Designing a minibinder for a DUF3211 domain-containing protein from Thermofilum sp.

An aspartate stands out at this site: it lies in a strand of the target, close to a pair of glycines and an arginine, and offers a negative charge beside surfaces that are mostly greasy or nearly bare. A binder here has to answer that charge while also covering the hydrophobic residues further along the sheet. The structures, contacts and outcomes described below are all model predictions; none was measured in a laboratory.

Target sequence: MQNFRLANPEALVDIYRRVAQEAAPAKNVSRGGADLRKLDEAGSNLELVITYVYKPGRFAKEKTVVAVVPVKRAENGVFVGEVGATVIRVLSMKKGNLEEEWSGSLEEAKAQLPEVVGAFEADMEALTKTLSKRS

Starting binder sequence: MSIEERLRAFGRAVIEKRRRGELNREAVQEIFERILGERTEDSRVNLVSAPDDFEDDSLTFIFQYIDGRRLFLYFVTISKDDEIELAVYEI

Co-folded model of the target and the binder:
């Protein structure tokens, strides 16, 4: 899984949204959206936070799945999205609160949530291709 | 006005549209922009999921809320009896 690169991280969410809007439908998966979070005051450590809604079958409860992609500024000032370091979180409702049902690495999530991980990987591949053309 | 008060105001506006038979994707977007769409340098709300079918007994809307470095997911659930429930998770 290749990393994506961009000079201007403030454009990232809009580019991702266009990629997601043009993506082929994924079975049992809806694309919820994304945002970019700063982890430090300098803005050198960011996270692209992507939400998927997953319903694995007629009798299964709907799940909210959050992919957290690290986006870090390299020495040359270019931001690098470390797709392989993505953390997957699965949320469910319990007693009126959202609680984390499960979390894991992208590799661990592939075994548990193959349809969601498939959609995520396709979206990251398309994002990487789009960002490569713009550079 | 707190994010929870604004989300409840969103829910009430949705209920009002539903009671008039005017609830659709366009109405939801208008309500969202009016009630939750104002952005500041450090604060913003995004509507990340809305129901596919507004005829469902329970309508759930999912929002991402950024407040500085903190990021929250909020669920706003509207029952067929016009009750609004909020749930939150910090990412």
């Amino acid at each position: 899984m290749q990393n994506f690169r961009l000079a201007n991280p403030e454009a990232l969410v809009d580019i991702y949204r266009r990629v997601a809007q043009e993506a082929a439908p994924a079975k049992n998966v809806s694309r919820g959206g994304a945002d970019l979070r700063k982890l430090d005051e300098a803005g050198s450590n960011l996270e692209l936070v992507i939400t998927y809604v997953y319903k694995p079958g007629r009798f299964a409860k709907e799940k909210t799945v959050v992919a957290v992609v690290p986006v870090k500024r390299a020495e040359n000032g270019v931001f690098v999205g470390e797709v392989g370091a993505t953390v997957i979180r699965v949320l469910s409702m319990k007693k009126g609160n959202l609680e984390e049902e499960w979390s894991g690495s992208l590799e661990e999530a592939k075994a548990q949530l193959p349809e969601v991980v498939g959609a995520f990987e396709a979206d990251m591949e398309a994002l990487t291709k789009t960002l490569s053309k713009r550079s | 006005m707190s994010i929870e008060e604004r989300l409840r105001a969103f829910g009430r506006a949705v209920i009002e549209k539903r009671r008039r038979g005017e609830l659709n994707r366009e109405a939801v977007q208008e309500i969202f922009e009016r009630i939750l769409g104002e952005r500041t340098e450090d604060s913003r709300v995004n509507l990340v999921s809305a129901p596919d079918d507004f005829e469902d007994d329970s309508l759930t809307f999912i929002f991402q809320y950024i407040d500085g470095r903190r990021l929250f997911l909020y669920f706003v659930t509207i029952s067929k009896d016009d009750e609004i429930e909020l749930a939150v998770y910090e990412i």

The aspartate is target Asp35. In the starting model, binder Arg44 formed a salt bridge with it, and binder Asn46 hydrogen-bonded to both Asp35 and target Arg17. Nearby, binder Val48 lay against target Gly32 and Gly33, and binder Leu71 covered target Arg37 and Val49. At the other end of the interface, binder Phe75 and Tyr89 met a hydrophobic patch that included target Leu98, with Tyr89 also hydrogen-bonding to target Arg89 and Glu100. In each round, mutations were made to the best design so far, called the parent sequence.

The first round tested I91L, and computed binding was essentially unchanged, so the parent sequence stayed. Ile91 sat in a loop at the end of the binder, packing on target Arg37 and Val66 while its backbone hydrogen-bonded to Arg37. Leu91 packed on Val66 and target Arg89 instead, without that hydrogen bond. The two side chains are equally large and greasy, which may be why the exchange cost so little.

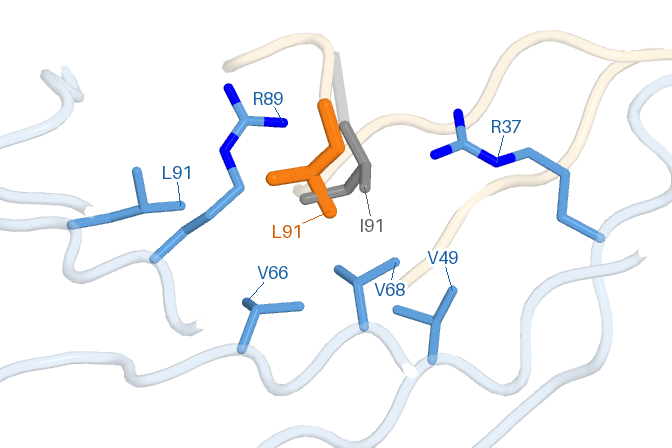
Close-up of I91L with target residues Arg37, Val49, Val66, Val68, Arg89 and Leu91; the old side chain is gray, the new one orange and the target's residues blue. These views use one predicted model apiece and draw its polar contacts as dashes; the discussion ignores those that don't recur across predictions.

The second round combined V48Y/R69Y, and the modelled interface deteriorated sharply; the parent sequence was kept. Val48 had rested on target Gly32 and Gly33, and Arg69, in a loop, on target Asp40. The model could not place either tyrosine reliably. Tyr48 may simply have been too bulky for a strand facing glycines, but the round does not separate the two mutations.

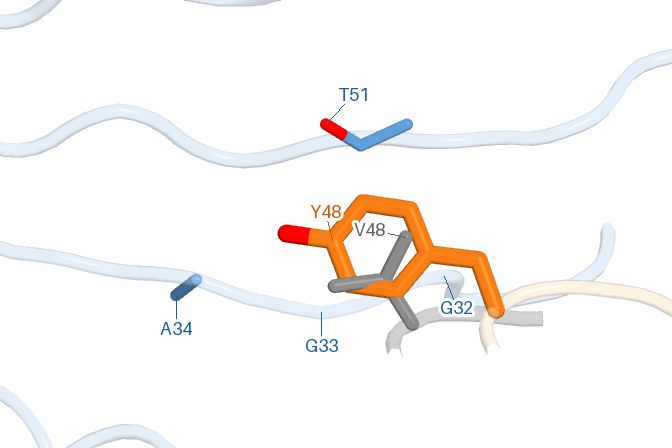
Close-up of V48Y with target residues Gly32, Gly33, Ala34 and Thr51.

V48Y/E90A, in the third round, was predicted to weaken binding greatly, and the parent sequence stood. Glu90 had no lasting contact with the target, whereas Val48 again gave up its place against Gly32 and Gly33. Neither new residue had a dependable modelled position. Bulk at position 48 is again a plausible cause, though E90A was never tested alone.

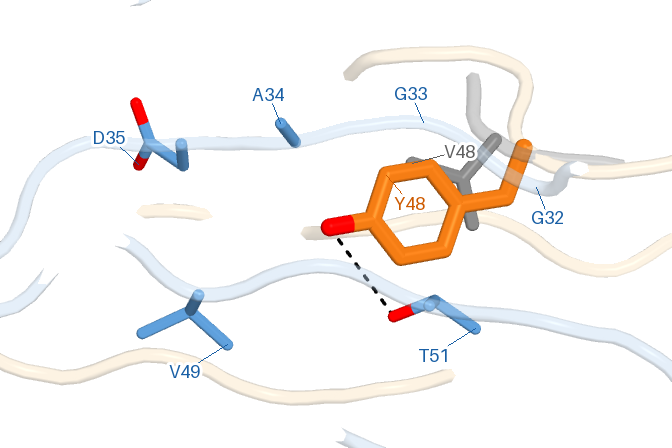
Close-up of V48Y with target residues Gly32, Gly33, Ala34, Asp35, Val49 and Thr51.

I66T underperformed the parent sequence by a wide margin in silico and was not carried forward. Ile66, in the binder's second strand, lay against target Asp35, and Thr66 still did. Around it, however, Arg44 lost its hydrogen bond to the backbone of target Leu36, and Asn46 lost those to Arg17 and Asp35. A new salt bridge between binder Asp52 and target Lys55, and packing of Leu71 on Asp35, did not make up for this. The smaller, more polar threonine probably supported its surroundings less well.

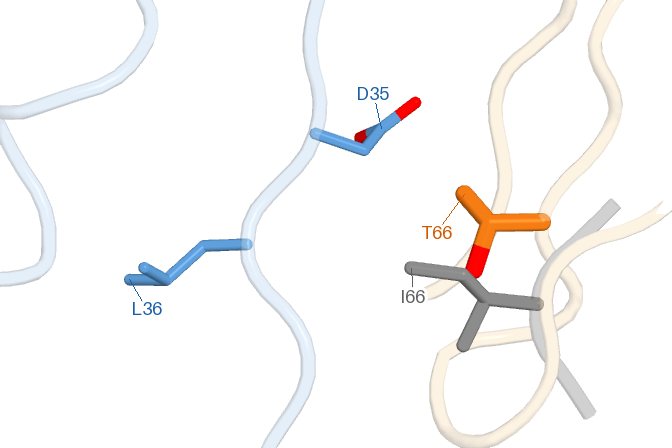
Close-up of I66T with target residues Asp35 and Leu36.

L71V was predicted to diminish binding greatly, leaving the parent sequence in place. Leu71, in the third strand, had covered target Arg37 and Val49. Val71 had no reliably modelled position, so its contacts could not be read. Valine is smaller than leucine, and it may have reached too little of this surface.

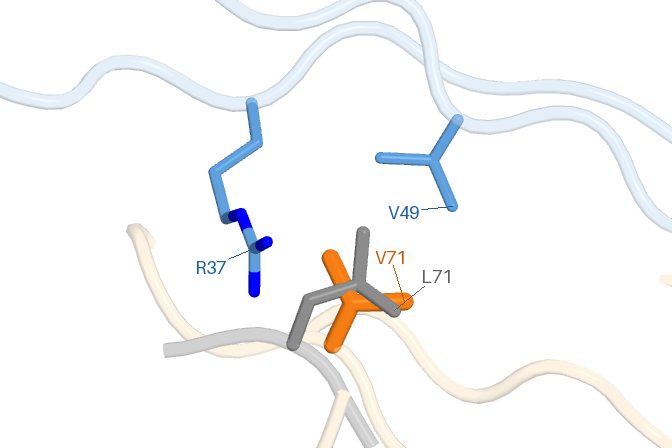
Close-up of L71V with target residues Arg37 and Val49.

With S49N, computed binding held level, and the parent sequence remained. Ser49, in the first strand, only grazed target Val53, while Asn49 packed against it more fully. The extra contact brought no predicted gain, perhaps because a polar side chain gains little from resting on a valine.

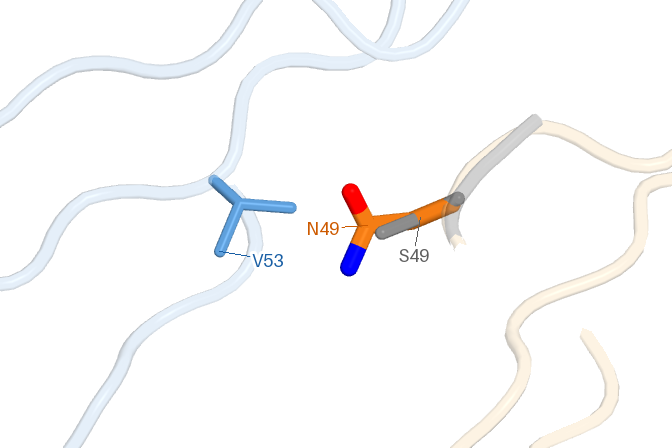
Close-up of S49N with target residue Val53.

Q64W sent computed binding down steeply, and the mutation was dropped. Gln64, in the second strand, had hydrogen-bonded to target Thr51. Trp64 packed on target Val49 instead, and the hydrogen bond between Asn46 and Arg17 disappeared as well. The large ring appears to have traded polar contacts for a greasy one at a poor rate.

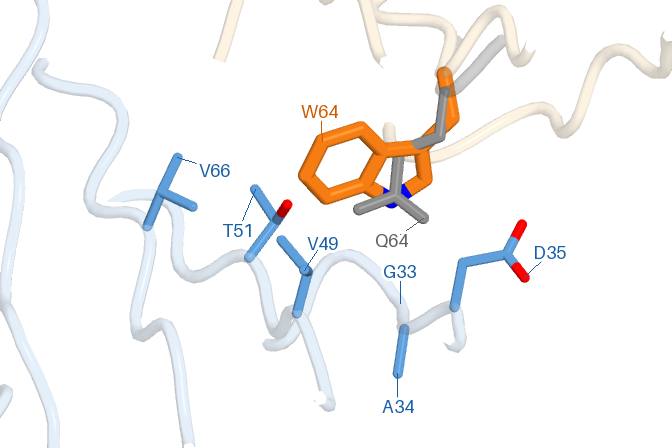
Close-up of Q64W with target residues Gly33, Ala34, Asp35, Val49, Thr51 and Val66.

Y89W was predicted to weaken binding, so the parent sequence was retained. Tyr89, in the fourth strand, packed on target Leu91, Leu98 and Glu100 and hydrogen-bonded to Arg89 and Glu100. Trp89 kept the packing and added Arg89 to it, but made neither hydrogen bond. Losing that polar pairing is a likely reason, even though the backbone of Ile91 gained a hydrogen bond to Arg89.

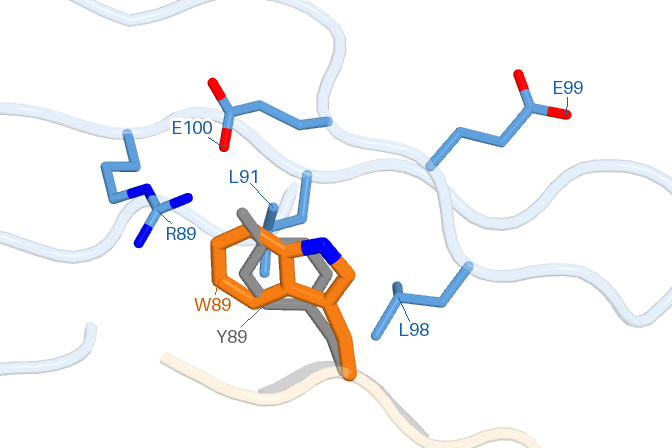
Close-up of Y89W with target residues Arg89, Leu91, Leu98, Glu99 and Glu100.

L73Q made the modelled interface much worse and went no further. Leu73, in the third strand, lightly touched target Thr51, Thr64, Val66, Leu91 and Leu98. The model gave Gln73 no trustworthy position. A polar side chain facing a largely hydrophobic patch is the probable problem.

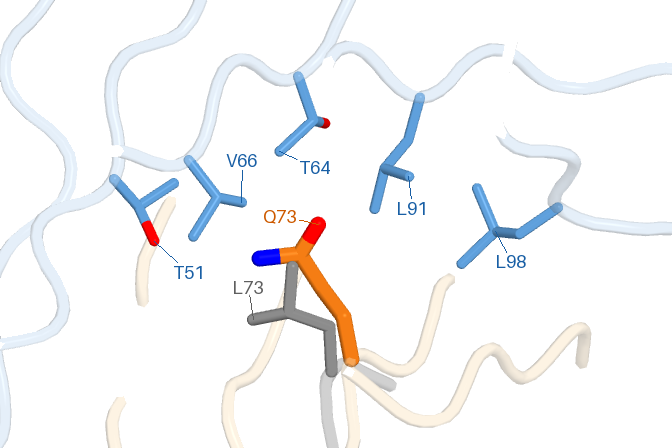
Close-up of L73Q with target residues Thr51, Thr64, Val66, Leu91 and Leu98.

V88I underperformed in silico, and the parent sequence was unchanged. Val88, in the fourth strand, made only slight contact with target Leu98, and so did Ile88. The contacts do not explain the drop.

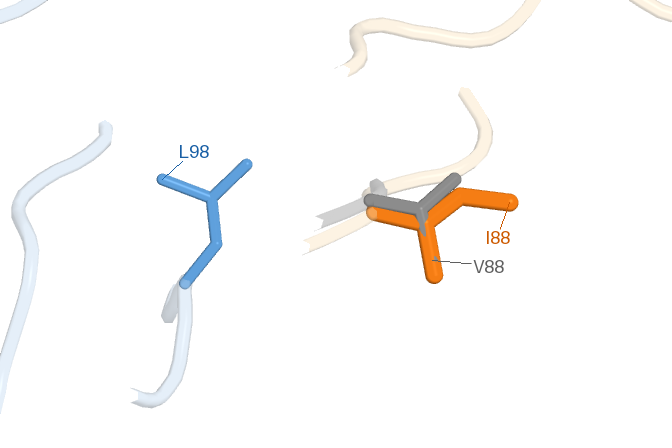
Close-up of V88I with target residue Leu98.

V48A outperformed the parent sequence in silico and became the new parent. Where Val48 had packed on target Gly32 and Gly33, Ala48 formed a backbone-to-backbone hydrogen bond with Gly33 and packed on target Thr51. Gln64 also came to rest on target Ala34. The smaller side chain may have let the two backbones pair more closely.

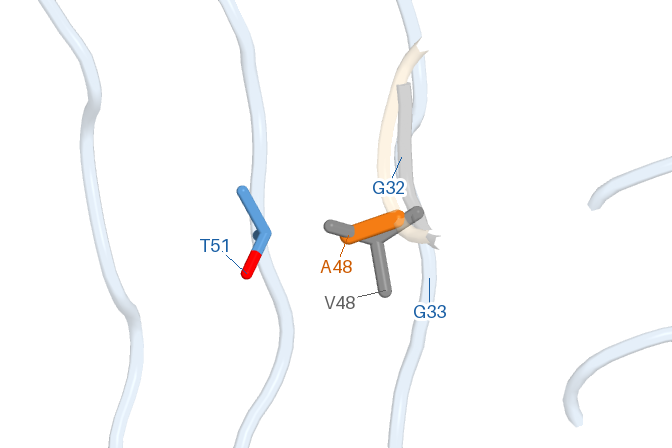
Close-up of V48A with target residues Gly32, Gly33 and Thr51.

Y89M/I91L, made on the Ala48 parent, was predicted to diminish binding and was set aside. Met89 still packed on target Leu91, Leu98 and Glu100, and added Glu99, but lost Tyr89's hydrogen bonds to Arg89 and Glu100. Leu91 kept Ile91's packing on Val66 and gained a backbone hydrogen bond to Arg37. Since I91L alone had been neutral on the earlier parent, the lost hydrogen bonds at position 89 are the likelier cause, but the pair was not separated here.

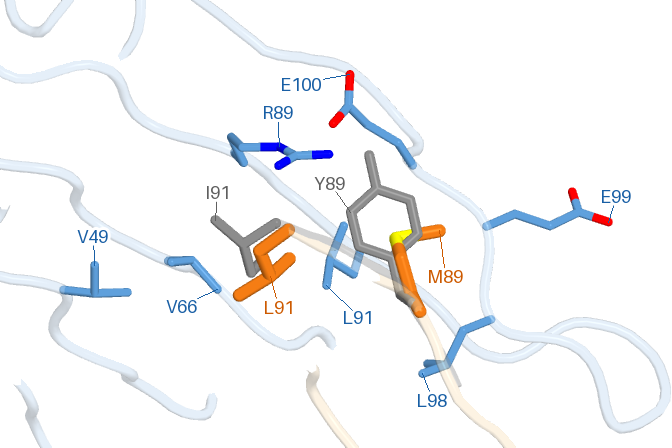
Close-up of Y89M and I91L with target residues Val49, Val66, Arg89, Leu91, Leu98, Glu99 and Glu100.

L73I was predicted to strengthen binding, and it joined Ala48 in the parent sequence. Leu73 had only brushed its hydrophobic neighbors, whereas Ile73 packed firmly on target Val66, Leu91 and Leu98. Ile91 also gained packing on Arg89, while Tyr89 lost its hydrogen bond to that arginine. The same greasiness in a different shape seems to have fitted the patch better.

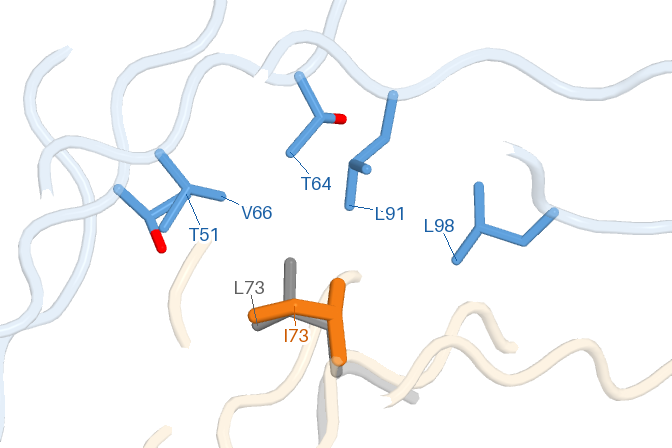
Close-up of L73I with target residues Thr51, Thr64, Val66, Leu91 and Leu98.

L71V, now tried on the improved parent, again cut computed binding severely and was rejected. This time Val71 was placed clearly and still packed on Arg37 and Val49. Around it, though, Gln64 lost its packing on Ala34 and its hydrogen bond to the backbone there, and Ile66 no longer packed on Arg37. Ala48 gained only packing on Gly32. The smaller side chain may have left its neighbors less well supported.

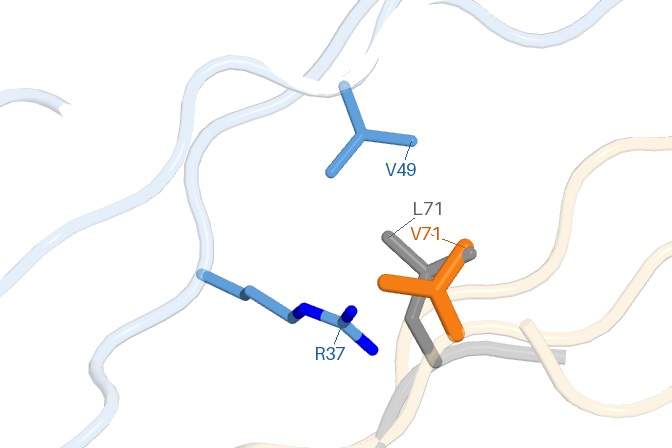
Close-up of L71V on the improved parent, with target residues Arg37 and Val49.

L71M left predicted binding about where it was, and the parent sequence stayed. Met71 kept Leu71's packing on Arg37 and Val49 and extended it to Asp35. Tyr89 regained its hydrogen bond to Arg89, but Ile66 lost its contact with Arg37, and Ile91 exchanged Val66 and Arg89 for Arg37. Methionine is long and hydrophobic enough to have plausibly kept the coverage that leucine gave.

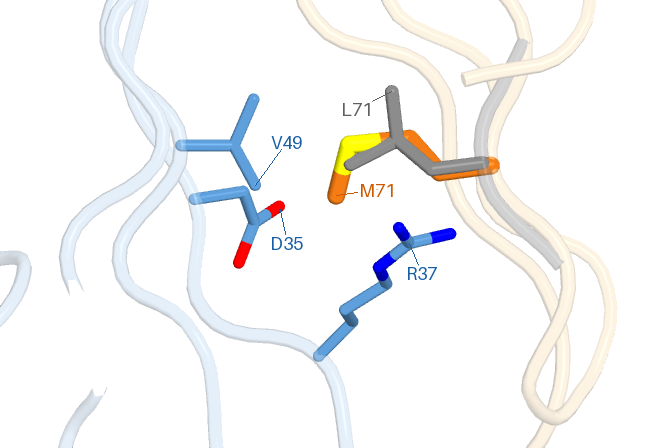
Close-up of L71M with target residues Asp35, Arg37 and Val49.

I91V also brought no real change in computed binding, and isoleucine was kept. Ile91 had packed on Val66 and Arg89, and Val91 lost both contacts but retained the backbone hydrogen bond to Arg37. Tyr89 picked up packing on Arg89. That surviving backbone link and the new tyrosine contact may have offset the smaller side chain.

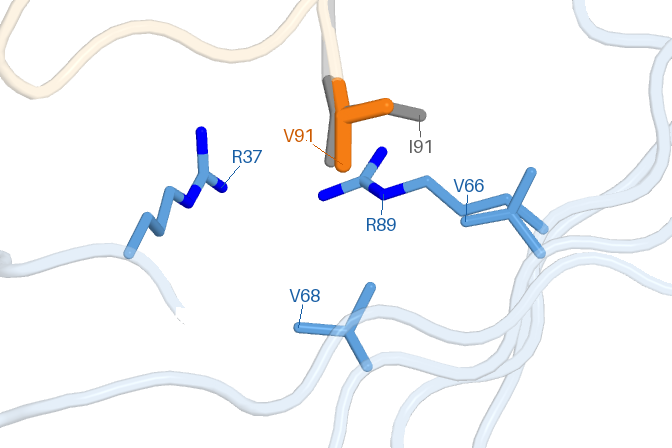
Close-up of I91V with target residues Arg37, Val66, Val68 and Arg89.

N46E was predicted to neither boost nor diminish binding noticeably, so the parent sequence held. Asn46 had hydrogen-bonded to both Arg17 and Asp35. Glu46 formed a salt bridge with Arg17 and packed on Gly33, but gave up the hydrogen bond to Asp35. The gain of one opposite-charge pairing may have been balanced by the loss of the other contact.

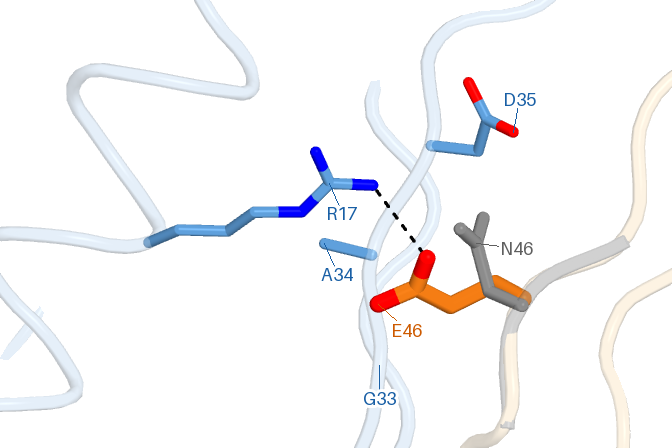
Close-up of N46E with target residues Arg17, Gly33, Ala34 and Asp35.

Q64E/L71F improved the modelled interface and was taken into the parent sequence. Gln64 had packed on Ala34 and hydrogen-bonded to Thr51 and to the backbones of Ala34 and Val49. Glu64 kept the Ala34 contacts and added packing on Gly33, but lost the other hydrogen bonds and sat near the like charge of Asp35. Phe71 kept Leu71's packing on Arg37 and Val49 and added Asp35. The backbone of Arg69 also gained a hydrogen bond to Arg37, and Tyr89 regained the one to Arg89. Phenylalanine's broader surface may have helped, but neither mutation was tested alone, so the credit cannot be divided.

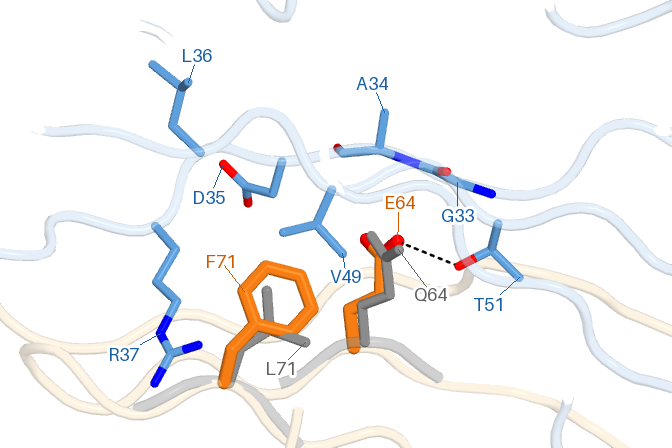
Close-up of Q64E and L71F with target residues Gly33, Ala34, Asp35, Leu36, Arg37, Val49 and Thr51.

The best design overall was therefore this Q64E/L71F version, which also carries V48A and L73I. It was predicted to bind far better than the starting sequence, with a confidently modelled interface.

Best design sequence: MSIEERLRAFGRAVIEKRRRGELNREAVQEIFERILGERTEDSRVNLASAPDDFEDDSLTFIFEYIDGRRFFIYFVTISKDDEIELAVYEI

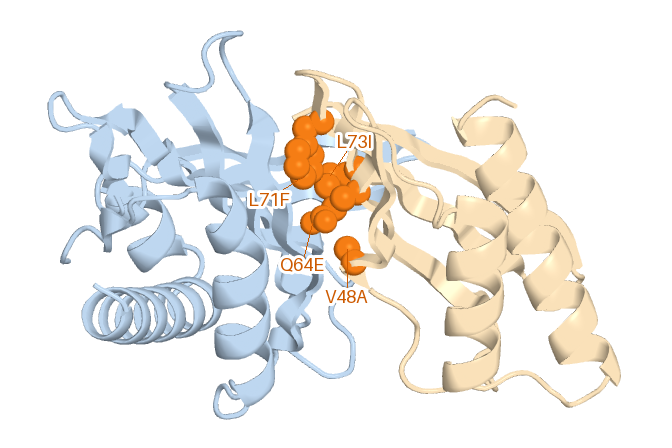
The whole final complex, with the target pale blue, the binder pale orange and the side chains that differ from the start shown as orange spheres.

What the predictions favor for this target is a binder that meets Asp35 with positive charge, stays small beside the glycines and places hydrophobic side chains over the rest of the sheet. Arg44 supplies the charge, with a salt bridge to Asp35, though it was never varied. At position 46, asparagine and glutamate scored alike, so a polar residue able to reach Arg17 or Asp35 seems suitable. Position 48 favors alanine next to Gly33; both designs with tyrosine there fared badly, though each carried a second mutation.

The middle of the interface needs reach and grease. Position 71 favors a long or broad hydrophobic side chain over Arg37 and Val49: leucine and methionine were equivalent, valine failed twice, and phenylalanine did well alongside Q64E. Position 64 tolerated glutamine and, in that same pair, glutamate, but not tryptophan. Position 66 favors isoleucine over threonine.

Toward Leu91 and Leu98, position 73 should be hydrophobic, with isoleucine preferred to leucine and glutamine avoided. Position 89 favors tyrosine, which combines packing on Leu98 with a hydrogen bond to Glu100; tryptophan lost that bond and did worse, as did methionine in a paired change. Phe75 and Ala87 also pack here but were not tested. Position 88 is best left as valine, for reasons the contacts do not show. Positions 49 and 91 are more forgiving, and changes there are predicted to matter little. The main things to avoid are bulk against the glycines, a polar side chain in the hydrophobic patch, and packing gained at the expense of Tyr89's hydrogen bond to Glu100.